Client: My target is a 4Fe-4S binding protein from Candidatus Bathyarchaeota archaeon, possibly just one domain of it: MAKKTIVVNPRLCVGCHSCEVACKQINKLPIGVFRIKVERNGPCYDKNGKLTIRFRIVRCTQCEKPRCVFACPTKALKKQNSGVVTVDKDLCNGCGECIEACPIHAIWLNPETGKIEKCDMCVDKNLEIPPCVKHCMSKALCYNDPYYPLGIPW

The starting design is a 63-residue minibinder: QPYSYDELLRLYKNAKNYSDKEKIEAIYIFEELIEYLAKYSEDYSLLFKVRDLRKEFLKIIRQ

The two are predicted to dock like this:
């Protein structure tokens, strides 16, 4: 089975936060709740006097051995055959064990639902391309579908 | 909203006159507004205008 991925090149990120806004809107996330987050380093002058500002994009990378799945006491988190780690909101009790277990801190608590939020690659949205990738004008986010015979070009 | 677009436009128009410290301070003002709009506001058009202005501002202050 083909594995769809979102590929990140942080050197191209210009820190516009469009991916956050797009994700918030499609997933109806409240203020301060994320599935993707842009982090800024800088501005500062480096030792050579060069003005630097850098951005990185924090989102679940759908780990091959996901610590969040192993940490979940209700088994709400599940690594699907597609490679996507999904969250069953009916099973999630909001305990936060997965938040602490995630080595890149890509899981957030939604205080409106009492459930956790993480990127699930928009698998249930029936979209050709995730909105975060669609709105990433610098192309720091790219959507790669390595299995093309299903007729999903991008 | 911590800053208006007009306040950022004034920062941009004065960009060639800034000391190194003032350049850092001006960037923090842009970033604070961008982060506010990304977090608290539904106004995409303002976020994109500020993003584009910051791009032009950075071109000037990095010369």
């Amino acid at each position: 089975m083909a594995k769809k991925t979102i590929v990140v090149n942080p050197r191209l990120c210009v820190g516009c936060h469009s991916c956050e806004v797009a994700c918030k809107q499609i997933n109806k996330l409240p203020i301060g709740v994320f599935r993707i987050k842009v982090e800024r380093n800088g501005p500062c002058y480096d030792k050579n006097g060069k003005l630097t500002i850098r951005f990185r994009i924090v989102r679940c990378t759908q780990c091959e051995k996901p610590r969040c799945v192993f940490a979940c006491p209700t088994k709400a988190l599940k690594k699907q055959n597609s490679g996507v780690v999904t969250v069953d909101k009916d099973l999630c009790n909001g305990c936060g064990e997965c938040i602490e277990a995630c080595p890149i801190h890509a899981i957030w608590l939604n205080p409106e639902t009492g459930k956790i939020e993480k990127c699930d690659m928009c698998v249930d949205k029936n979209l050709e391309i995730p909105p975060c990738v669609k709105h990433c004008m610098s192309k720091a986010l790219c959507y790669n579908d390595p299995y093309y015979p299903l007729g999903i070009p991008w | 909203q911590p800053y208006s677009y007009d306040e950022l436009l004034r920062l941009y128009k004065n960009a060639k006159n800034y000391s190194d410290k003032e350049k850092i301070e001006a960037i923090y003002i842009f970033e604070e507004l961008i982060e506010y709009l990304a977090k608290y506001s539904e106004d995409y058009s303002l976020l994109f205008k500020v993003r584009d202005l910051r791009k032009e501002f950075l071109k000037i202050i990095r010369q």

Which site does it cover?

Consultant: The binder's second and third helices lie across the target's V14 to H17 loop, the helix carrying V21 and Q25, and strands bearing R40, Y45, L51 and I53. All the structures here are models, and every effect on binding is predicted from them, not measured. Each step is compared with the template, the best design so far.

Client: The first step is R54->Y, in the binder's third helix. What happens?

Consultant: Predicted affinity falls sharply. Arginine hydrogen-bonds to the backbone of target V14 and G15, while the tyrosine variant has no reliable placement. The stiffer ring may be unable to replace those bonds in this setting. The starting design remains the template.

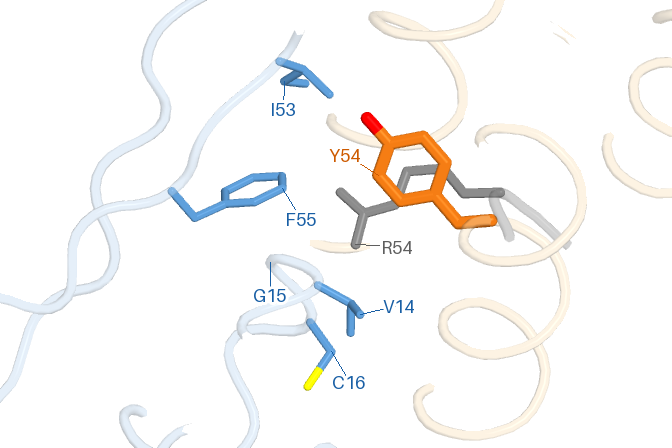
R54->Y beside target V14, G15 and C16, with the old side chain gray, the new one orange and target residues blue. Each close-up shows one of several predicted models, with close polar atoms joined by dashes; the discussion ignores those that don't recur across predictions.

Client: What about D20->V, I27->N and E42->W together?

Consultant: They are predicted to diminish binding, so none is kept. In the template, D20 hydrogen-bonds to target Y45, I27 rests against target P43 and L51, and E42 grazes target Q25. The variant's position is uncertain, and the loss can't be assigned to any one mutation.

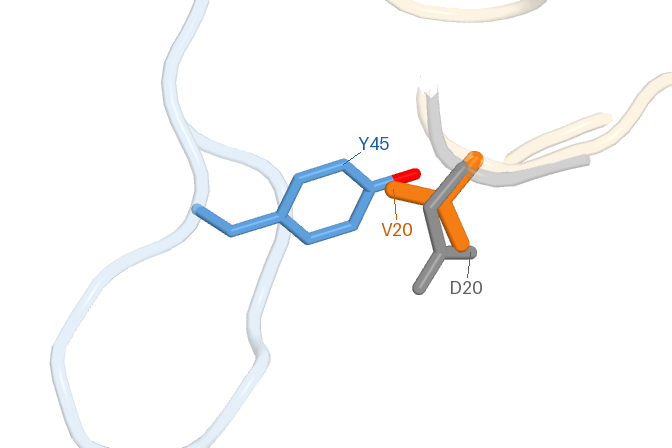
D20->V near target Y45, with the variant overlaid on the template's pose.

Client: Next is E31->Q, in the second helix.

Consultant: Predicted affinity falls, and the glutamate stays. It forms a salt bridge with target R40 and touches target I53. Glutamine keeps both neighbours and adds target F55, but is neutral. Losing the negative charge beside an arginine is the likely cost.

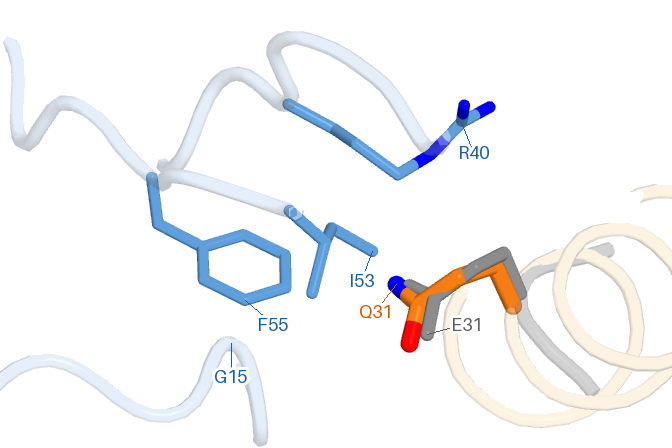
E31->Q among target G15, R40, I53 and F55.

Client: And I27->E, on the same helix?

Consultant: It is predicted to diminish binding greatly and is dropped. Isoleucine meets target P43 and L51, both nonpolar, whereas the glutamate variant finds no convincing pose. A carboxylate there would probably shed water without gaining a charged partner.

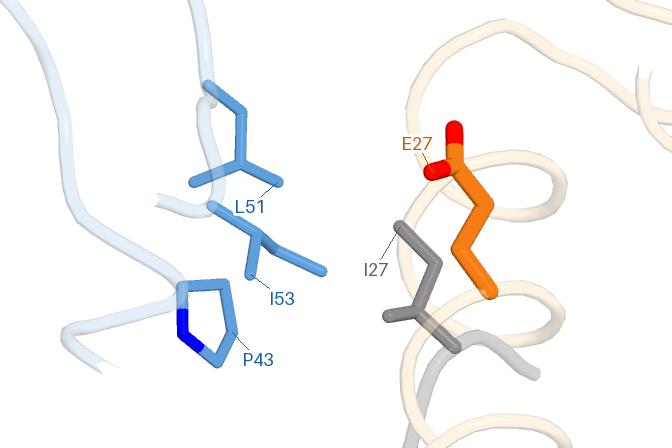
I27->E beside target P43, L51 and I53.

Client: How does I34->F fare?

Consultant: This mutation is predicted to boost binding, and the variant becomes the template. Isoleucine touches target H17, while phenylalanine reaches both H17 and C16, so its broad ring seems to cover the loop better. Elsewhere, binder E32 gains a salt bridge with target R40 and binder R51 a hydrogen bond to target S18, though binder I61 slips away from target L51.

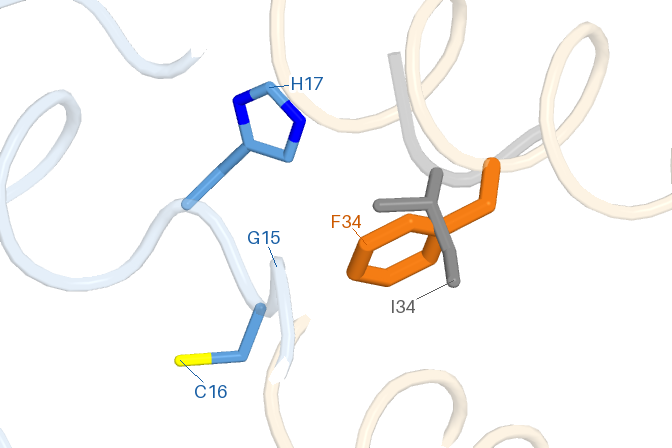
I34->F at target G15, C16 and H17.

Client: Then come F34->L, K39->P and R51->L in one step.

Consultant: Predicted affinity falls a long way, with no dependable pose, and all three are discarded. The step removes the ring against target C16 and H17, the lysine against target I31, and the arginine bonded to target S18. Proline can also distort a helix, but these possible causes can't be separated.

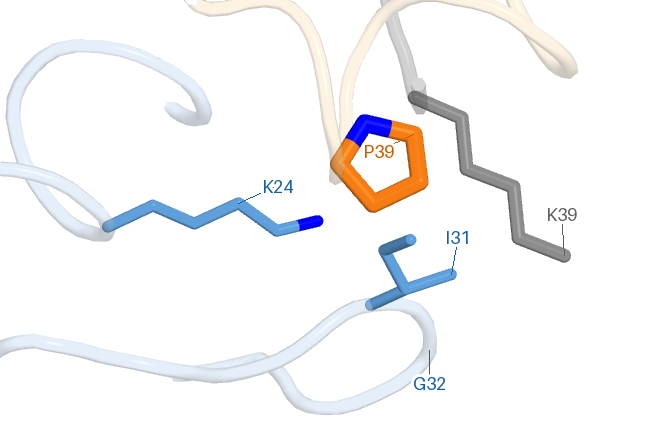
K39->P near target K24, I31 and G32, with the variant overlaid on the template's pose.

Client: What does Y44->E do, in the third helix?

Consultant: It is predicted to diminish binding heavily, so tyrosine stays. The ring lies against target V21 and Q25. Glutamate instead pairs with target R67 in a shifted pose, and binder I24 and Y28 lose target L51 and P43, respectively. The new salt bridge apparently can't make up for the lost packing.

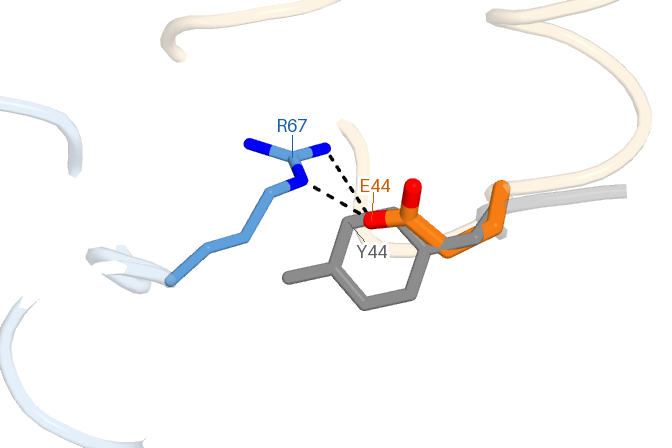
Y44->E with target R67, the old binder overlaid on the new pose.

Client: And L47->H, a turn further along?

Consultant: There is a large fall in predicted affinity, and the template stands. Leucine only brushes target V21, yet the histidine variant can't be placed with confidence. So light a contact doesn't explain so large a loss.

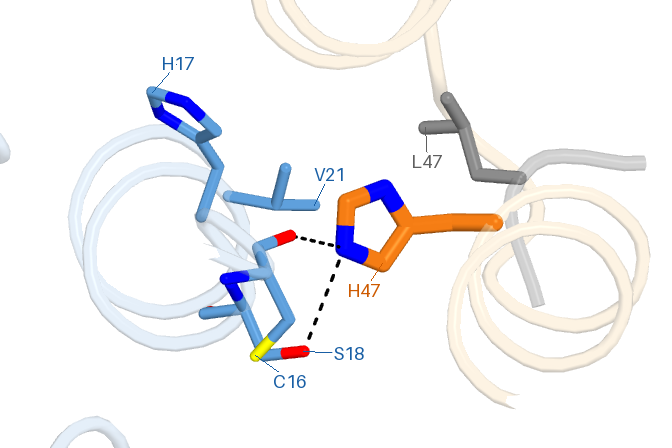
L47->H near target C16, H17, S18 and V21.

Client: What if the charge at position 31 is reversed, with E31->R?

Consultant: Predicted affinity falls steeply, and the mutation is set aside. Glutamate sits against target R40 and I53, while the arginine variant has no trustworthy pose. Repulsion from R40 is a reasonable guess.

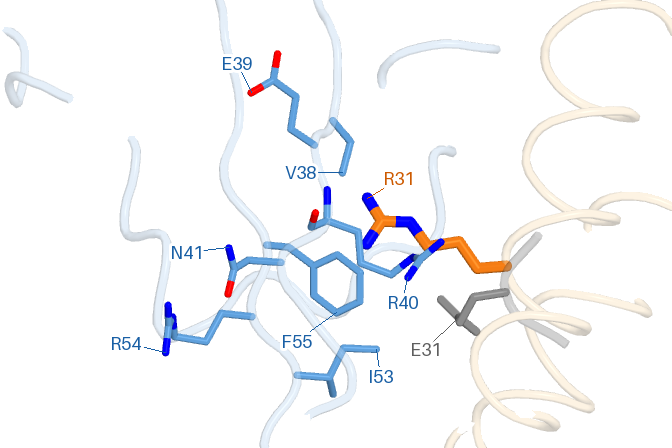
E31->R near target R40, I53 and F55, with the variant overlaid on the template's pose.

Client: How about K23->N, E32->D and A38->R?

Consultant: Together they are predicted to diminish binding substantially and aren't carried forward. Asparagine hardly reaches target L51, which the lysine touched. The shorter aspartate loses the salt bridge to target R40, while arginine, like alanine, contacts target H17. The pose shifts, and binder E31 pairs with R40 as binder I27 loses L51. No single mutation can be blamed.

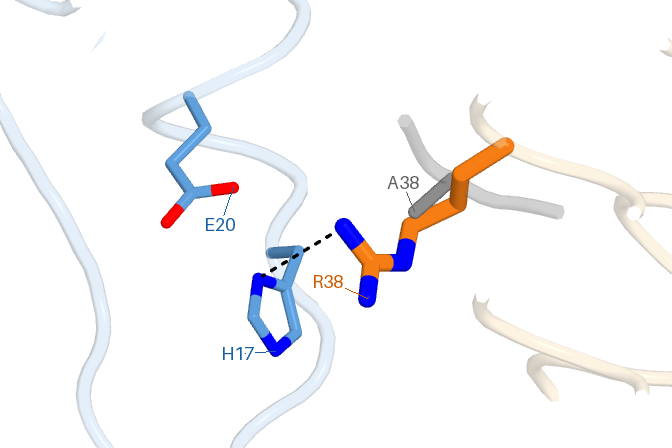
A38->R beside target H17 and E20.

Client: Would an aromatic suit position 31, as in E31->F?

Consultant: Predicted affinity again falls by a wide margin, so E31 remains. The glutamate's contacts with target R40 and I53 give way to an unresolved pose. A ring might suit I53, but it brings bulk and offers R40 no countercharge.

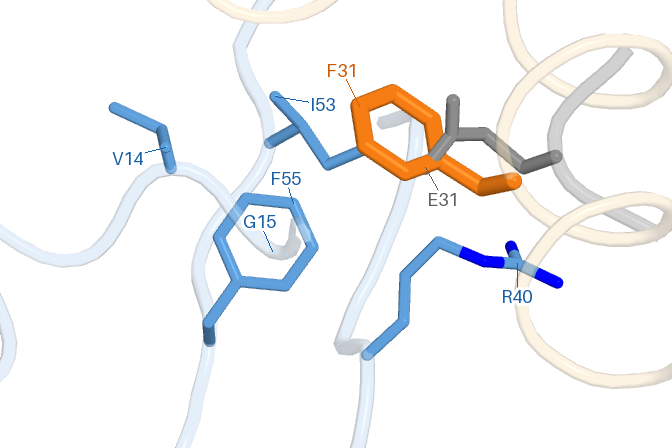
E31->F among target G15, R40, I53 and F55.

Client: What follows from E35->M?

Consultant: It is predicted to diminish binding severely and isn't kept. Glutamate touches target H17 and forms a salt bridge with target R40. With methionine the binder docks differently, putting that side chain against target I104 and W154. The salt bridge probably helps hold the original orientation.

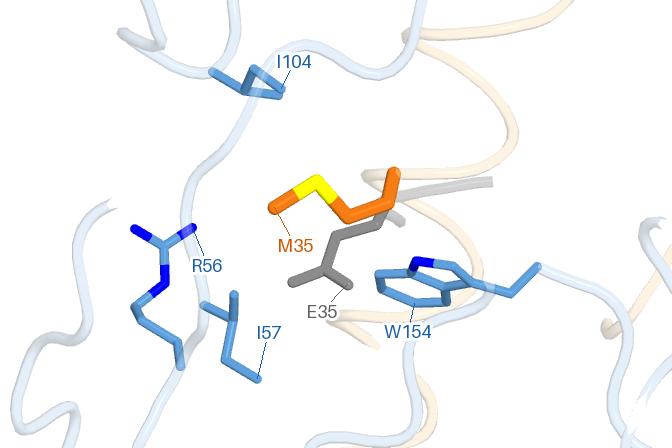
E35->M with target I104 and W154, the old binder overlaid on the new pose.

Client: And I61->Y, near the binder's C-terminus?

Consultant: Predicted affinity falls markedly, leaving the template unchanged. Isoleucine only skims target L51, and the tyrosine variant has no credible placement. The contacts offer no clear reason.

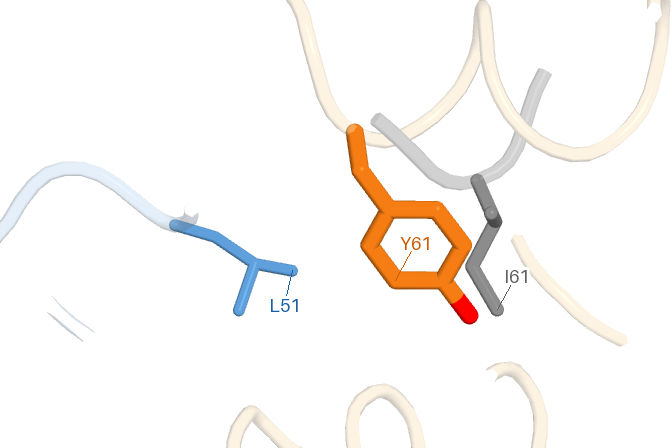
I61->Y near target L51.

Client: What about K39->A, at the end of the second helix?

Consultant: Predicted affinity rises, making this the template, with F34 and A39. Lysine leans on target I31, whereas alanine forms a backbone-to-backbone hydrogen bond with target G32. Removing the long side chain may let the two main chains approach more closely.

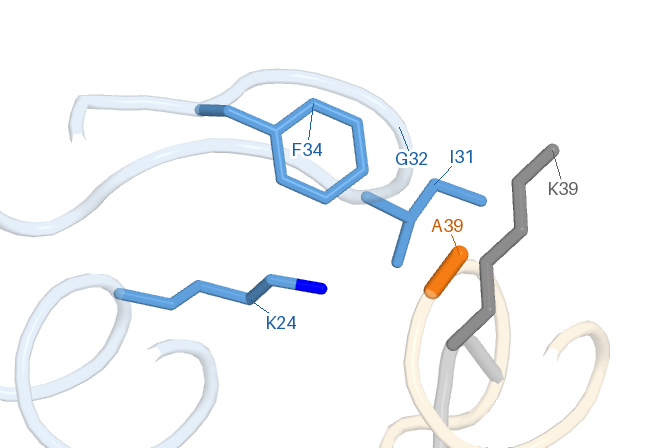
K39->A beside target K24, I31, G32 and F34.

Client: Next, I24->F.

Consultant: That is predicted to diminish binding, so isoleucine stays. It nestles among target P43, C44, Y45 and L51, and phenylalanine keeps all of these except C44. Both side chains are hydrophobic, which suggests that the branched shape fits this patch better.

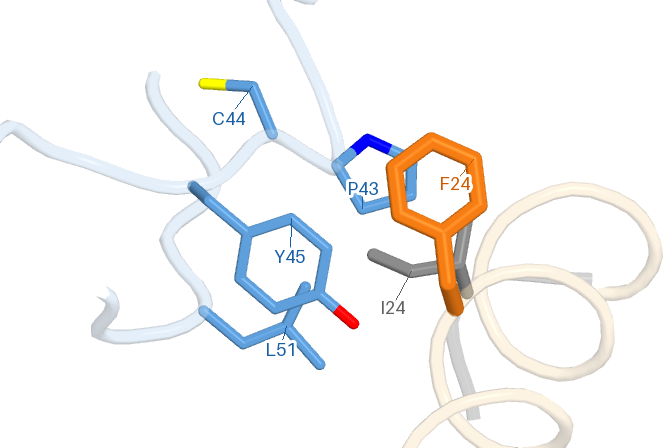
I24->F among target P43, C44, Y45 and L51.

Client: How does R54->Y do on this template?

Consultant: The fall in predicted affinity is large, and the template holds. Tyrosine touches target V14 but lacks arginine's hydrogen bonds to the backbone of V14 and G15. The pose shifts, bringing binder F48 to target H135 and taking binder I24 off target C44 and Y45. As a lone mutation, the ring seems not to repay those losses.

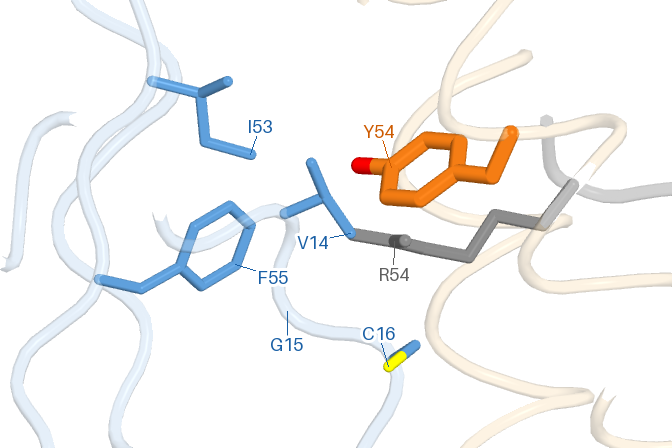
R54->Y near target V14, G15 and C16.

Client: And Y44->E on this template?

Consultant: It is predicted to diminish binding strongly here too, and is dropped. Glutamate gives up tyrosine's contact with target V21 and scarcely meets target Q25. Binder A39 also loses its bond to target G32, and binder E42 leaves target I31. The ring may therefore steady this whole edge of the interface.

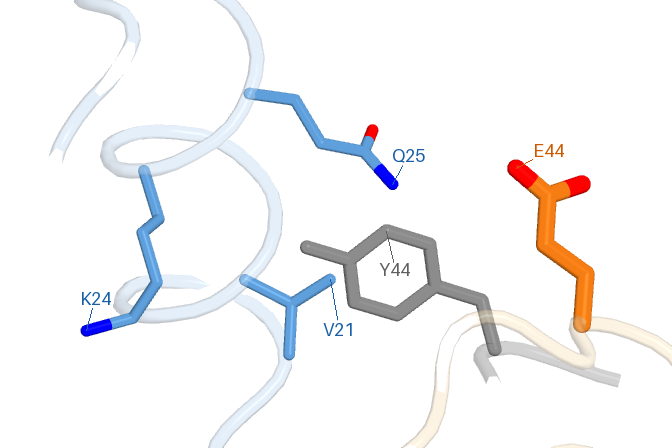
Y44->E beside target V21, K24 and Q25.

Client: What does E31->Q do now?

Consultant: Predicted affinity falls sharply, so glutamate is retained. Glutamine leaves target R40 and I53 for target G15 and F55, hydrogen-bonding to the G15 backbone. Binder L47 and F48 gain contacts, but binder I24 loses target P43 and C44. Every replacement tried at position 31 removes the negative charge, which points to its importance beside R40.

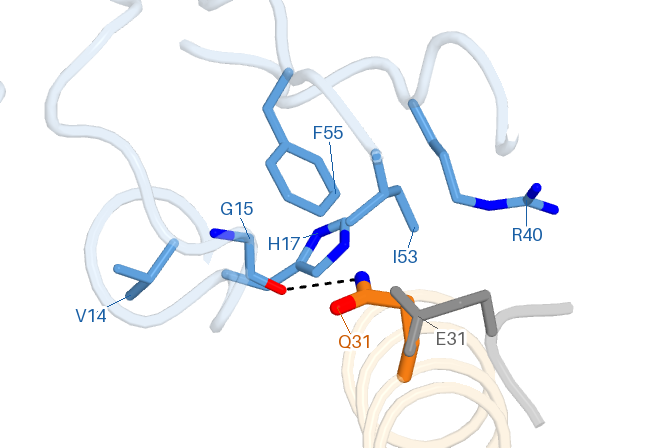
E31->Q among target G15, H17, R40, I53 and F55.

Client: What about L47->H, R54->Y and K55->Y together, all in the third helix?

Consultant: The combination is predicted to boost binding greatly and becomes the template. Where leucine only brushed target V21, histidine contacts V21 and H17 and hydrogen-bonds to the target's C16 backbone. Y54 gives up arginine's bond to target G15, but bonds to the V14 backbone and lies against V14 and C16. Lysine 55 had no lasting contact, whereas Y55 covers target V14, C16, M137 and S138 and bonds to the S138 backbone. The pose shifts, moving binder I24 off target C44 and Y45 and onto T52 and I53.

L47->H and R54->Y each lowered predicted affinity alone, so they may depend on this shifted arrangement. K55->Y is never tested alone, so the credit belongs to the group.

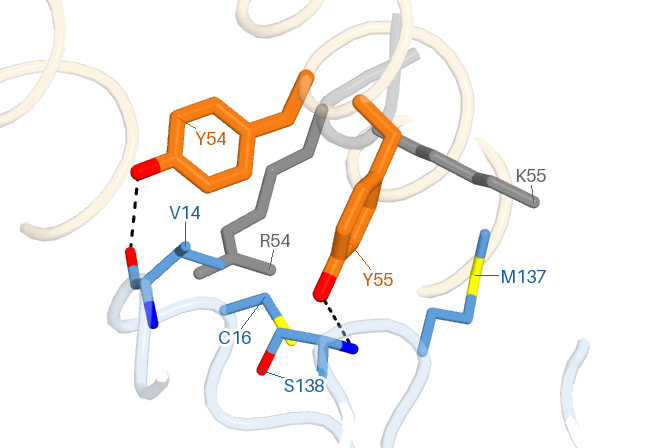
R54->Y and K55->Y with target V14, C16, M137 and S138, the old binder overlaid on the new pose.

Client: Which design is best overall?

Consultant: That one, carrying I34->F, K39->A, L47->H, R54->Y and K55->Y. Its predicted affinity is far above the starting design's, and its interface is modelled with confidence. Its sequence is: QPYSYDELLRLYKNAKNYSDKEKIEAIYIFEELFEYLAAYSEDYSLHFKVRDLYYEFLKIIRQ

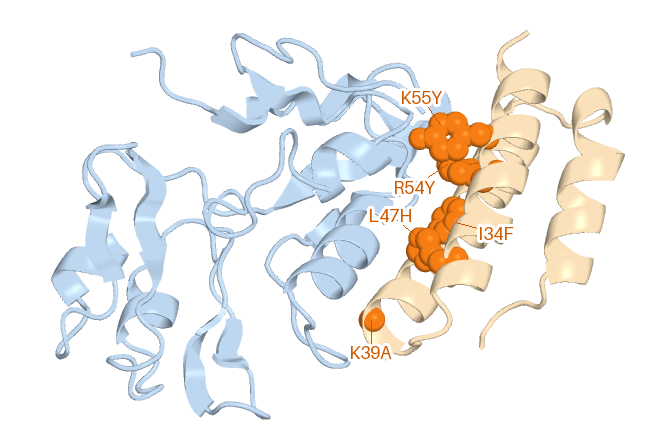
The final complex, with the target pale blue, the binder pale orange and the side chains that differ from the start as orange spheres.

Client: So what does this target want from a binder?

Consultant: On the binder's second helix, the predictions favor branched hydrophobic side chains at 24 and 27, facing the target patch of P43, L51, I53 and F55. They favor glutamates at 31 and 35 beside target R40, phenylalanine at 34 over target C16 and H17, and a small alanine at 39, whose backbone meets target G32.

On the third helix, they favor tyrosine at 44 against target V21 and Q25. They also favor H47, Y54 and Y55 as a set, rings that cover the target's loops around V14 and M137 while hydrogen-bonding to exposed backbone.

They argue against glutamate at 27 or 44, removing the negative charge at 31 or 35, larger aromatics at 24 or 61, and introducing H47 or Y54 alone.